The target is ribosome-binding factor A.

Target sequence: MQEPFNKINLRSKRGFKIADHIRKTVSEIVRAKVRDPRVNTVTITDVEMTYDISIAKIFYSVYPWSENSLKEAHAGLHSSKKFIRMQLGKELTCYKIPQLTFKLDTSLDHGDRINELLNRISE

Starting nanobody, numbered sequentially along the chain: DVQLVESGGGLVNPGGSLRLSCAASGRAFSNYVMGWFRQAPGKEREFVVAIVFGIILDDAVSLEGRFTISRDNAKNTVYLQINSLRPEDTAVYYCASVPFLLARNYSEASSFDYWGQGTLVTVSS

Computed backbone of the complex, before any changes:
């Protein structure tokens, strides 16, 4: 029986460090450097790297959770992707700069995790 | 309940194009994530592309820009335009849907509640 962990383990130390650095850096770039107001609803929530570290999958959420916020975030992030990658490249001068893909984070606050939602309301 | 019916599959030459359709019935599906998956013989279902609120979602590495999704809300229909077809695109193509508020990772088949019967696309070698 083959353990599936080798994929995660082999690249998770290096990939995790790069992914965590990218998450923090892209969060700051979106907050402070992207001038497109359509990203104002965006929160960067996680980054996952492909095994070869060639692609950074950047997860984001929107607030409020609505059609309008999602449309604005998607348009703003897509329009700003090259700029974000250029800014990221300034921070990753020792690394190959991954291609960026933005994916909506649907694991939170979308109604199928009612217990999680109740915990957040009580805060 | 949403019912999904795919159509438009068939035999096509390499380099050709096909337009697949997925007609939804039941209720207006503007608040649904609509997706296309494909399954080649002996393979797991593979995410192709999805759309929600007029936003085209994809997992760009495997698609190379050859697949385009569109949605016609008036007809309750989602389309998949497949261009520059290759023999490795031979598969059964499935339409899938899930309400936006219940969507999870839209690139995983387990995140979708409703599935069509599939339509076969065969690209001659």
């Amino acid at each position: 029986m083959q353990e599936p962990f080798n994929k995660i383990n082999l690249r998770s130390k290096r990939g995790f460090k790069i992914a965590d650095h990218i998450r923090k850096t892209v969060s700051e770039i979106v907050r402070a450097k992207v001038r497109d107001p359509r990203v104002n609803t965006v929160t960067i929530t996680d980054v996952e790297m492909t095994y070869d570290i060639s692609i950074a999958k950047i997860f984001y959420s929107v607030y409020p959770w609505s059609e309008n916020s999602l449309k604005e975030a998607h348009a703003g992030l897509h329009s700003s992707k090259k700029f974000i990658r250029m800014q990221l490249g300034k921070e990753l001068t020792c690394y190959k700069i991954p291609q960026l893909t933005f994916k909506l984070d649907t694991s939170l606050d979308h109604g199928d995790r009612i217990n999680e939602l109740l915990n957040r309301i009580s805060e | 309940d949403v019912q999904l019916v795919e159509s438009g599959g068939g035999l096509v030459n390499p380099g050709g194009s096909l337009r697949l359709s997925c007609a939804a019935s039941g209720r207006a599906f503007s608040n649904y994530v609509m997706g296309w998956f494909r399954q080649a013989p002996g393979k797991e279902r593979e995410f192709v592309v999805a759309i929600v609120f007029g936003i085209i979602l994809d997992d760009a590495v495997s698609l190379e820009g050859r697949f385009t999704i569109s949605r016609d809300n008036a007809k309750n229909t989602v389309y998949l335009q497949i261009n520059s077809l290759r023999p490795e695109d031979t598969a059964v193509y499935y339409c899938a849907s899930v309400p936006f508020l219940l969507a999870r990772n839209y690139s995983e088949a387990s995140s979708f509640d409703y599935w069509g019967q599939g339509t076969l696309v065969t690209v001659s070698s």

All structures and binding changes here come from a prediction model, and none is measured.

Q: What does F53I, in the binder's CDR2, do?

A: Predicted binding is reduced. F53 lies against target helix residues E67, L70 and K71, and with isoleucine the model cannot place the binder reliably. The smaller, branched side chain probably fails to cover the surface that the ring spans. The starting design remains the parent.

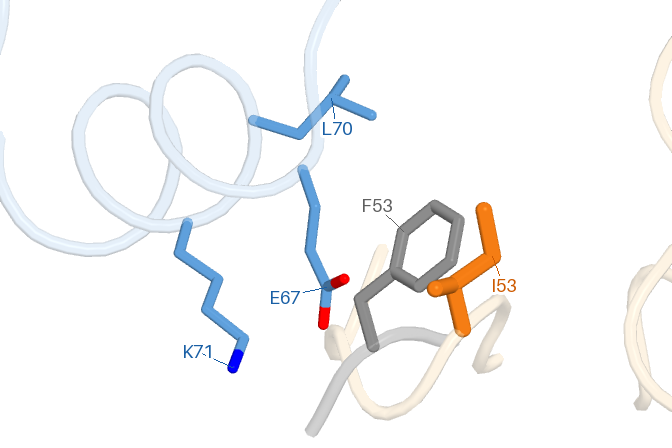
F53I beside target E67, L70 and K71, with the old side chain gray, the new one orange and target residues blue. Each close-up shows one of several predicted models, with close polar atoms joined by dashes; some don't hold up in repeat predictions, and the text doesn't count them.

Q: How does A103Y/Y106E, in CDR3, fare?

A: The predicted effect is positive. Binder A103 only grazes target H110, whereas Y103 rests on target T106 and hydrogen-bonds through its backbone to target R113. Binder position 106 goes from brushing T106 to having no stable contact.

The binder also shifts: its R27 forms a salt bridge with target E123, and its L101 meets target D112 and makes a backbone hydrogen bond to R113. Neither substitution can be credited alone. Both pass into the new parent.

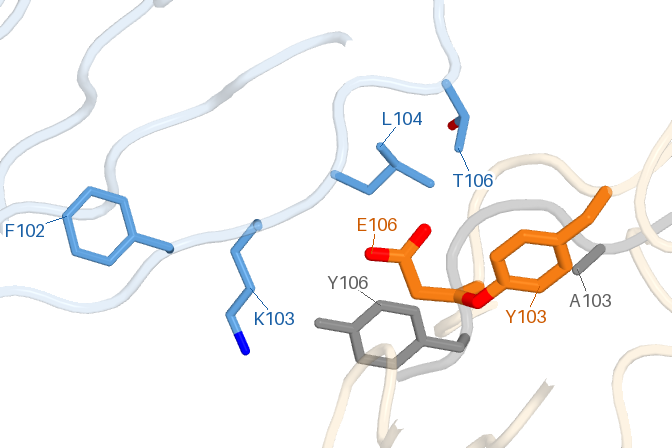
A103Y/Y106E with target F102, K103, L104 and T106.

Q: What happens with D113E in the binder's CDR3?

A: Predicted binding is essentially unchanged. Either acid forms a salt bridge with target R120, which suggests that this pairing tolerates an extra methylene. Binder R27's salt bridge and L101's backbone hydrogen bond disappear at no evident cost. The parent keeps D113.

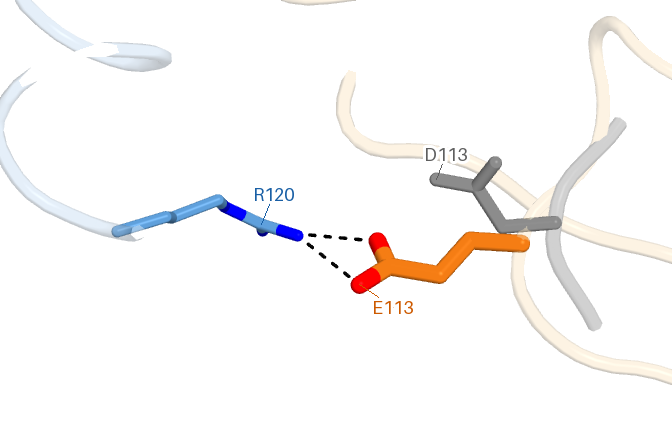
D113E beside target R120.

Q: What is the effect of P99L/R104Y in CDR3?

A: The calculation strongly disfavors it. In the parent, binder P99 sits against target R120, and binder R104 pairs with target D109 despite the nearby positive charge of target R113. The variant has no dependable binding geometry. Losing proline's rigidity, arginine's charge or both could be responsible, and neither substitution is kept.

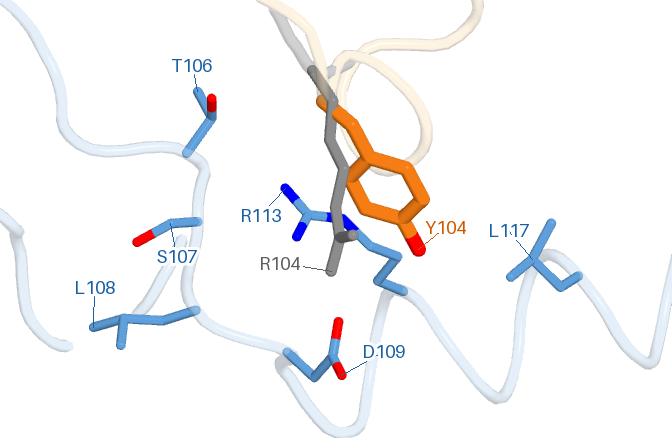
R104Y laid onto the parent's pose, near target T106, S107, D109 and R113.

Q: How does the calculation treat F100V/L102M in CDR3?

A: Predicted binding is greatly reduced. Binder F100 covers target W65 and L70, while binder L102 fits against target helix residues E116, L117 and R120. With both replaced, the binder's placement becomes uncertain. Valine offers less surface than phenylalanine, and methionine is more flexible than leucine, so either could loosen the packing. The parent stands.

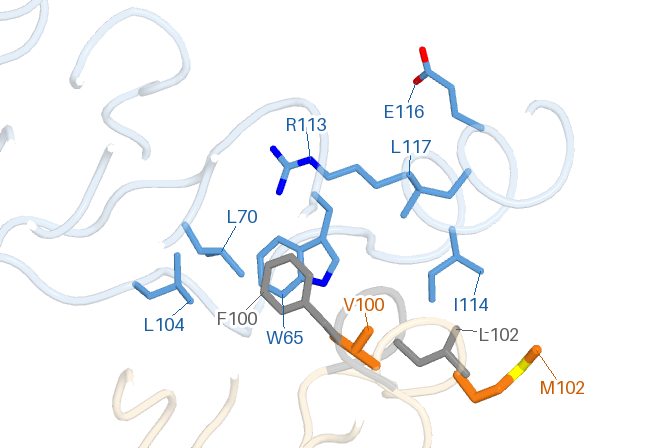
F100V/L102M with target W65, L70, E116 and L117.

Q: What follows from D59F in CDR2?

A: The calculation favors it. Neither side chain touches the target consistently, and the variant loses the contacts of binder R27 with target E123 and binder L101 with target D112. The contacts therefore do not explain the gain. F59 is carried forward.

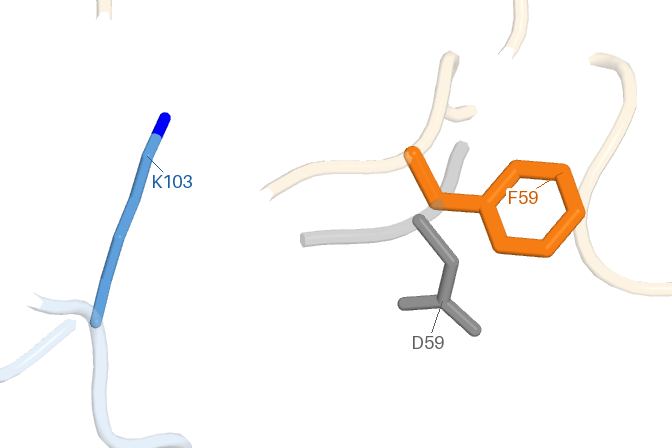
D59F with target K103.

Q: What does R104H do in CDR3?

A: The predicted effect is negative. In the current parent, R104 hydrogen-bonds to the backbone of target T106 and S107, forms a salt bridge with target D109 and lies along target R113. Histidine touches S107 and R113 but makes none of those polar bonds, and neighboring binder N105 loses its hold on target K103, L104 and T106. Shorter and mostly neutral, histidine seems a poor match for this acidic loop. R104 stays.

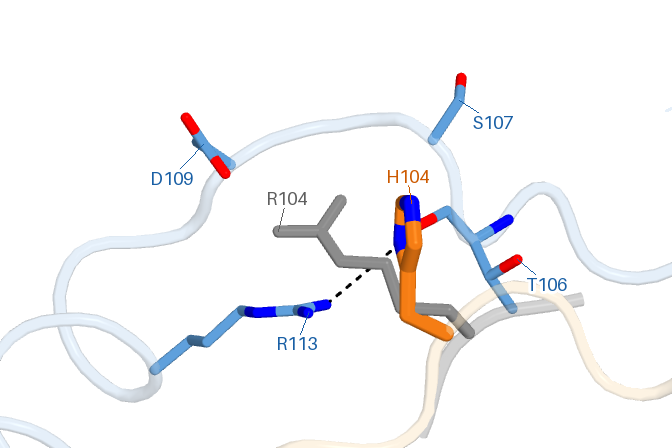
R104H among target T106, S107, D109 and R113.

Q: And R104N, at the same position?

A: Predicted binding falls sharply, and no reliable complex emerges. Asparagine can donate hydrogen bonds, but it probably lacks the reach and charge to engage both the target's loop backbone and D109. The parent is retained.

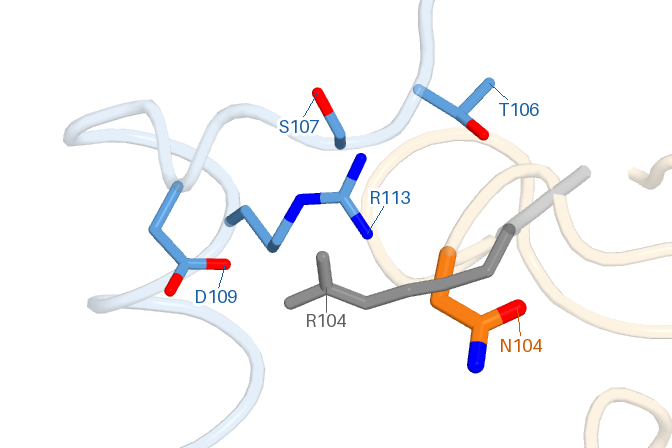
R104N laid onto the parent's pose, with target T106, S107, D109 and R113.

Q: How does L101N in CDR3 turn out?

A: The predicted effect is strongly negative. Binder L101 leans on target E116, whereas asparagine finds no lasting partner. Further along the binder loop, L102 loses target E116, and Y103 and R104 lose their hydrogen bonds to target R113 and T106, respectively. Leucine may steady the whole loop by resting on the nonpolar stem of the glutamate. It stays in the parent.

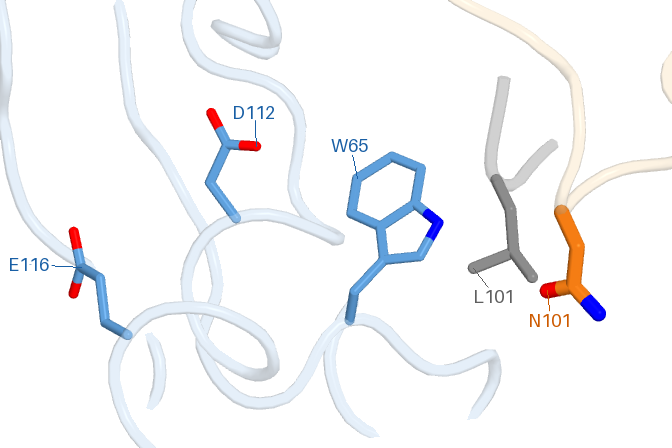
L101N near target W65, D112 and E116.

Q: What comes of R104P in CDR3?

A: It is heavily disfavored by the calculation, and the binder has no well-defined placement. Proline cannot reproduce arginine's side-chain hydrogen bonds or its salt bridge to target D109, and it may also distort the loop. The substitution is dropped.

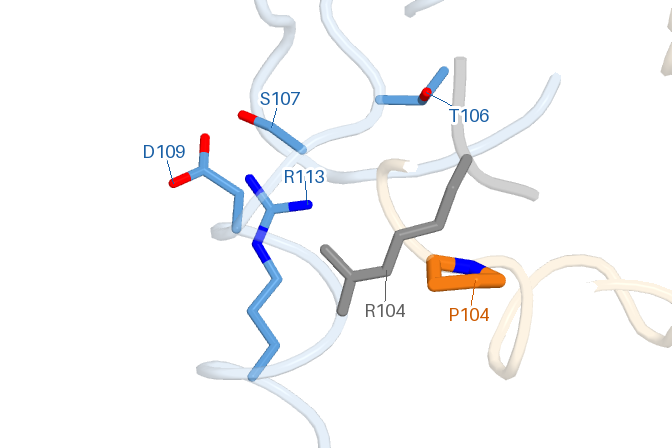
R104P with target T106, S107, D109 and R113.

Q: What about N31W/L101S, spanning CDR1 and CDR3?

A: Predicted binding is much reduced. Binder N31 only skims target E67, while L101 contacts target E116, and the variant cannot be positioned with confidence. Given L101N, a small polar serine is a plausible cause, though the bulky tryptophan may contribute. Neither is adopted.

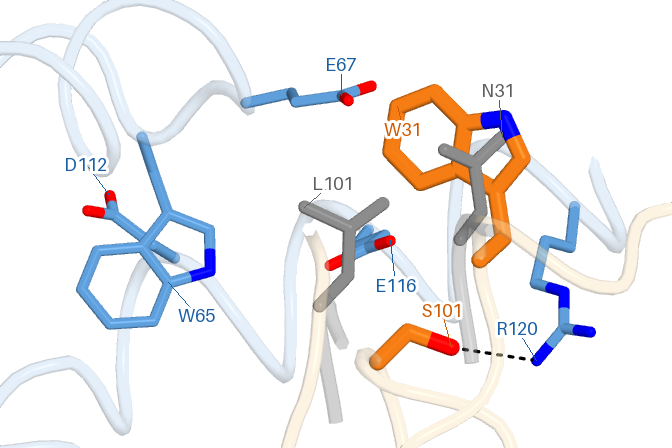
N31W/L101S with target W65, E67, D112, E116 and R120.

Q: How does I55T/L101I, in CDR2 and CDR3, compare with the parent?

A: The predicted effect is large and negative. In the parent, I55 nestles against target helix residues L70, K71 and H74, and L101 against target E116. The variant gives no trustworthy arrangement. Threonine removes nonpolar surface, and isoleucine moves the branch closer to the backbone, but their effects cannot be separated. The parent is unchanged.

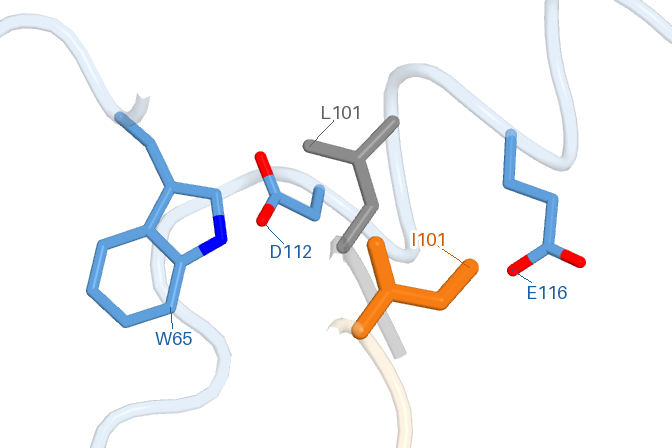
L101I near target W65, D112 and E116.

Q: What does L102F change in CDR3?

A: It reduces predicted binding. Leucine fits against target E116, L117 and R120, but phenylalanine only brushes target R113 and L117. Binder L101 gains contact with R113, yet Y103 loses its backbone bond to that residue. Binder N105 also parts from target K103, and binder D113 from target R120. The ring is probably the wrong shape for this helix face, despite being hydrophobic. L102 remains.

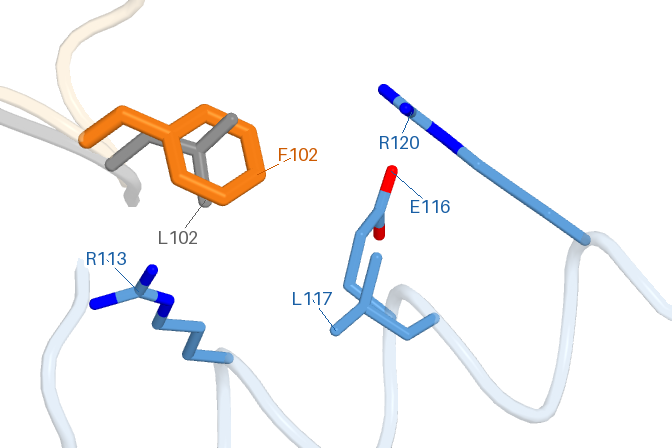
L102F beside target R113, E116, L117 and R120.

Q: What is the result of L101R in CDR3?

A: The calculation strongly disfavors it. Target D112 and E116 might seem to invite a positive charge, but with arginine the model finds no convincing way to seat the binder. Together with L101N, this suggests that the position depends on nonpolar packing despite its acidic surroundings. The parent keeps leucine.

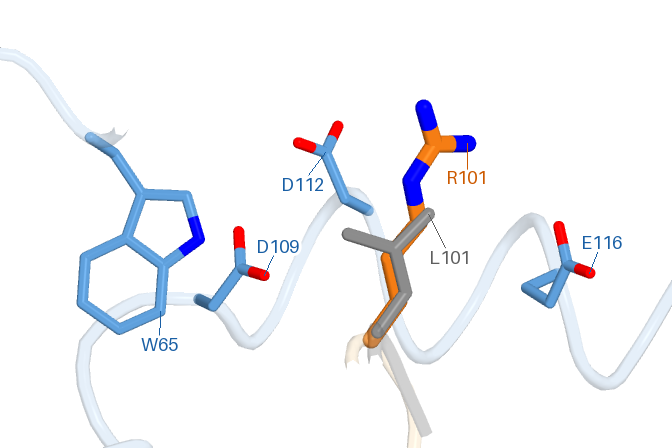
L101R with target W65, D109, D112 and E116.

Q: How does Y103I in CDR3 fare?

A: Predicted binding is greatly improved. Tyrosine rests on target T106 and bonds through its backbone to target R113, while isoleucine makes only glancing contact with these and target W65. Its neighbors gain, however: binder F100 and L102 form backbone hydrogen bonds to W65 and R113, respectively, and binder L101 regains target D112.

In exchange, target K103 loses its salt bridge with binder D58 and its contact with binder N105, and binder R104 loses its bond to the T106 backbone. Isoleucine may let the surrounding loop settle more favorably against the target. The substitution is kept.

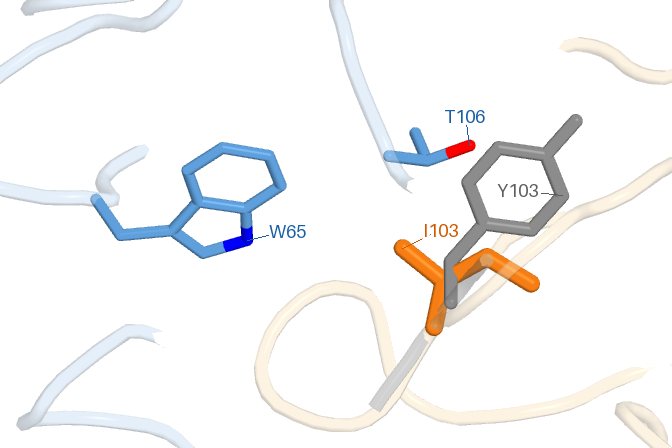
Y103I beside target W65 and T106.

The best design overall carries D59F/A103I/Y106E. Its predicted binding is far better than that of the starting nanobody, and its interface is modelled with confidence.

Final sequence: DVQLVESGGGLVNPGGSLRLSCAASGRAFSNYVMGWFRQAPGKEREFVVAIVFGIILDFAVSLEGRFTISRDNAKNTVYLQINSLRPEDTAVYYCASVPFLLIRNESEASSFDYWGQGTLVTVSS

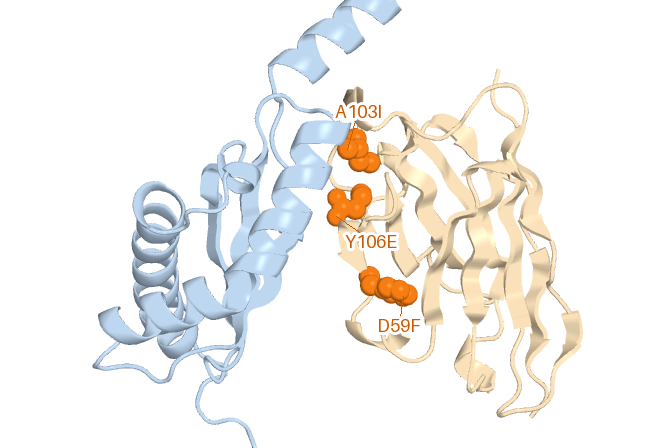
The whole final complex, with the target pale blue, the binder pale orange and side chains that differ from the start as orange spheres.

For this target, the predictions favor closely fitting nonpolar side chains on two surfaces. On one, the binder's aromatic F53 and aliphatic I55 cover the target helix around L70 and K71, with aromatic F100 against target W65 and L70, and L57 against target L104. On the other, binder leucines 101 and 102 lie along the target helix from D112 to R120. Single substitutions support F53, L101 and L102, whereas the evidence for I55 and F100 comes from paired changes.

The favored polar contacts center on binder R104, whose long, positive side chain reaches target D109 and the S107 backbone. Binder N105 bonds through its backbone to target T106, binder E106 pairs with target K103 in the final model, and either acid at binder position 113 serves target R120. Isoleucine at binder 103 and phenylalanine at 59 are favored despite little or no direct contact.

The predictions argue against polar or charged replacements for binder L101, swapping L102 for phenylalanine or F53 for isoleucine, and replacing R104 with a shorter, uncharged side chain.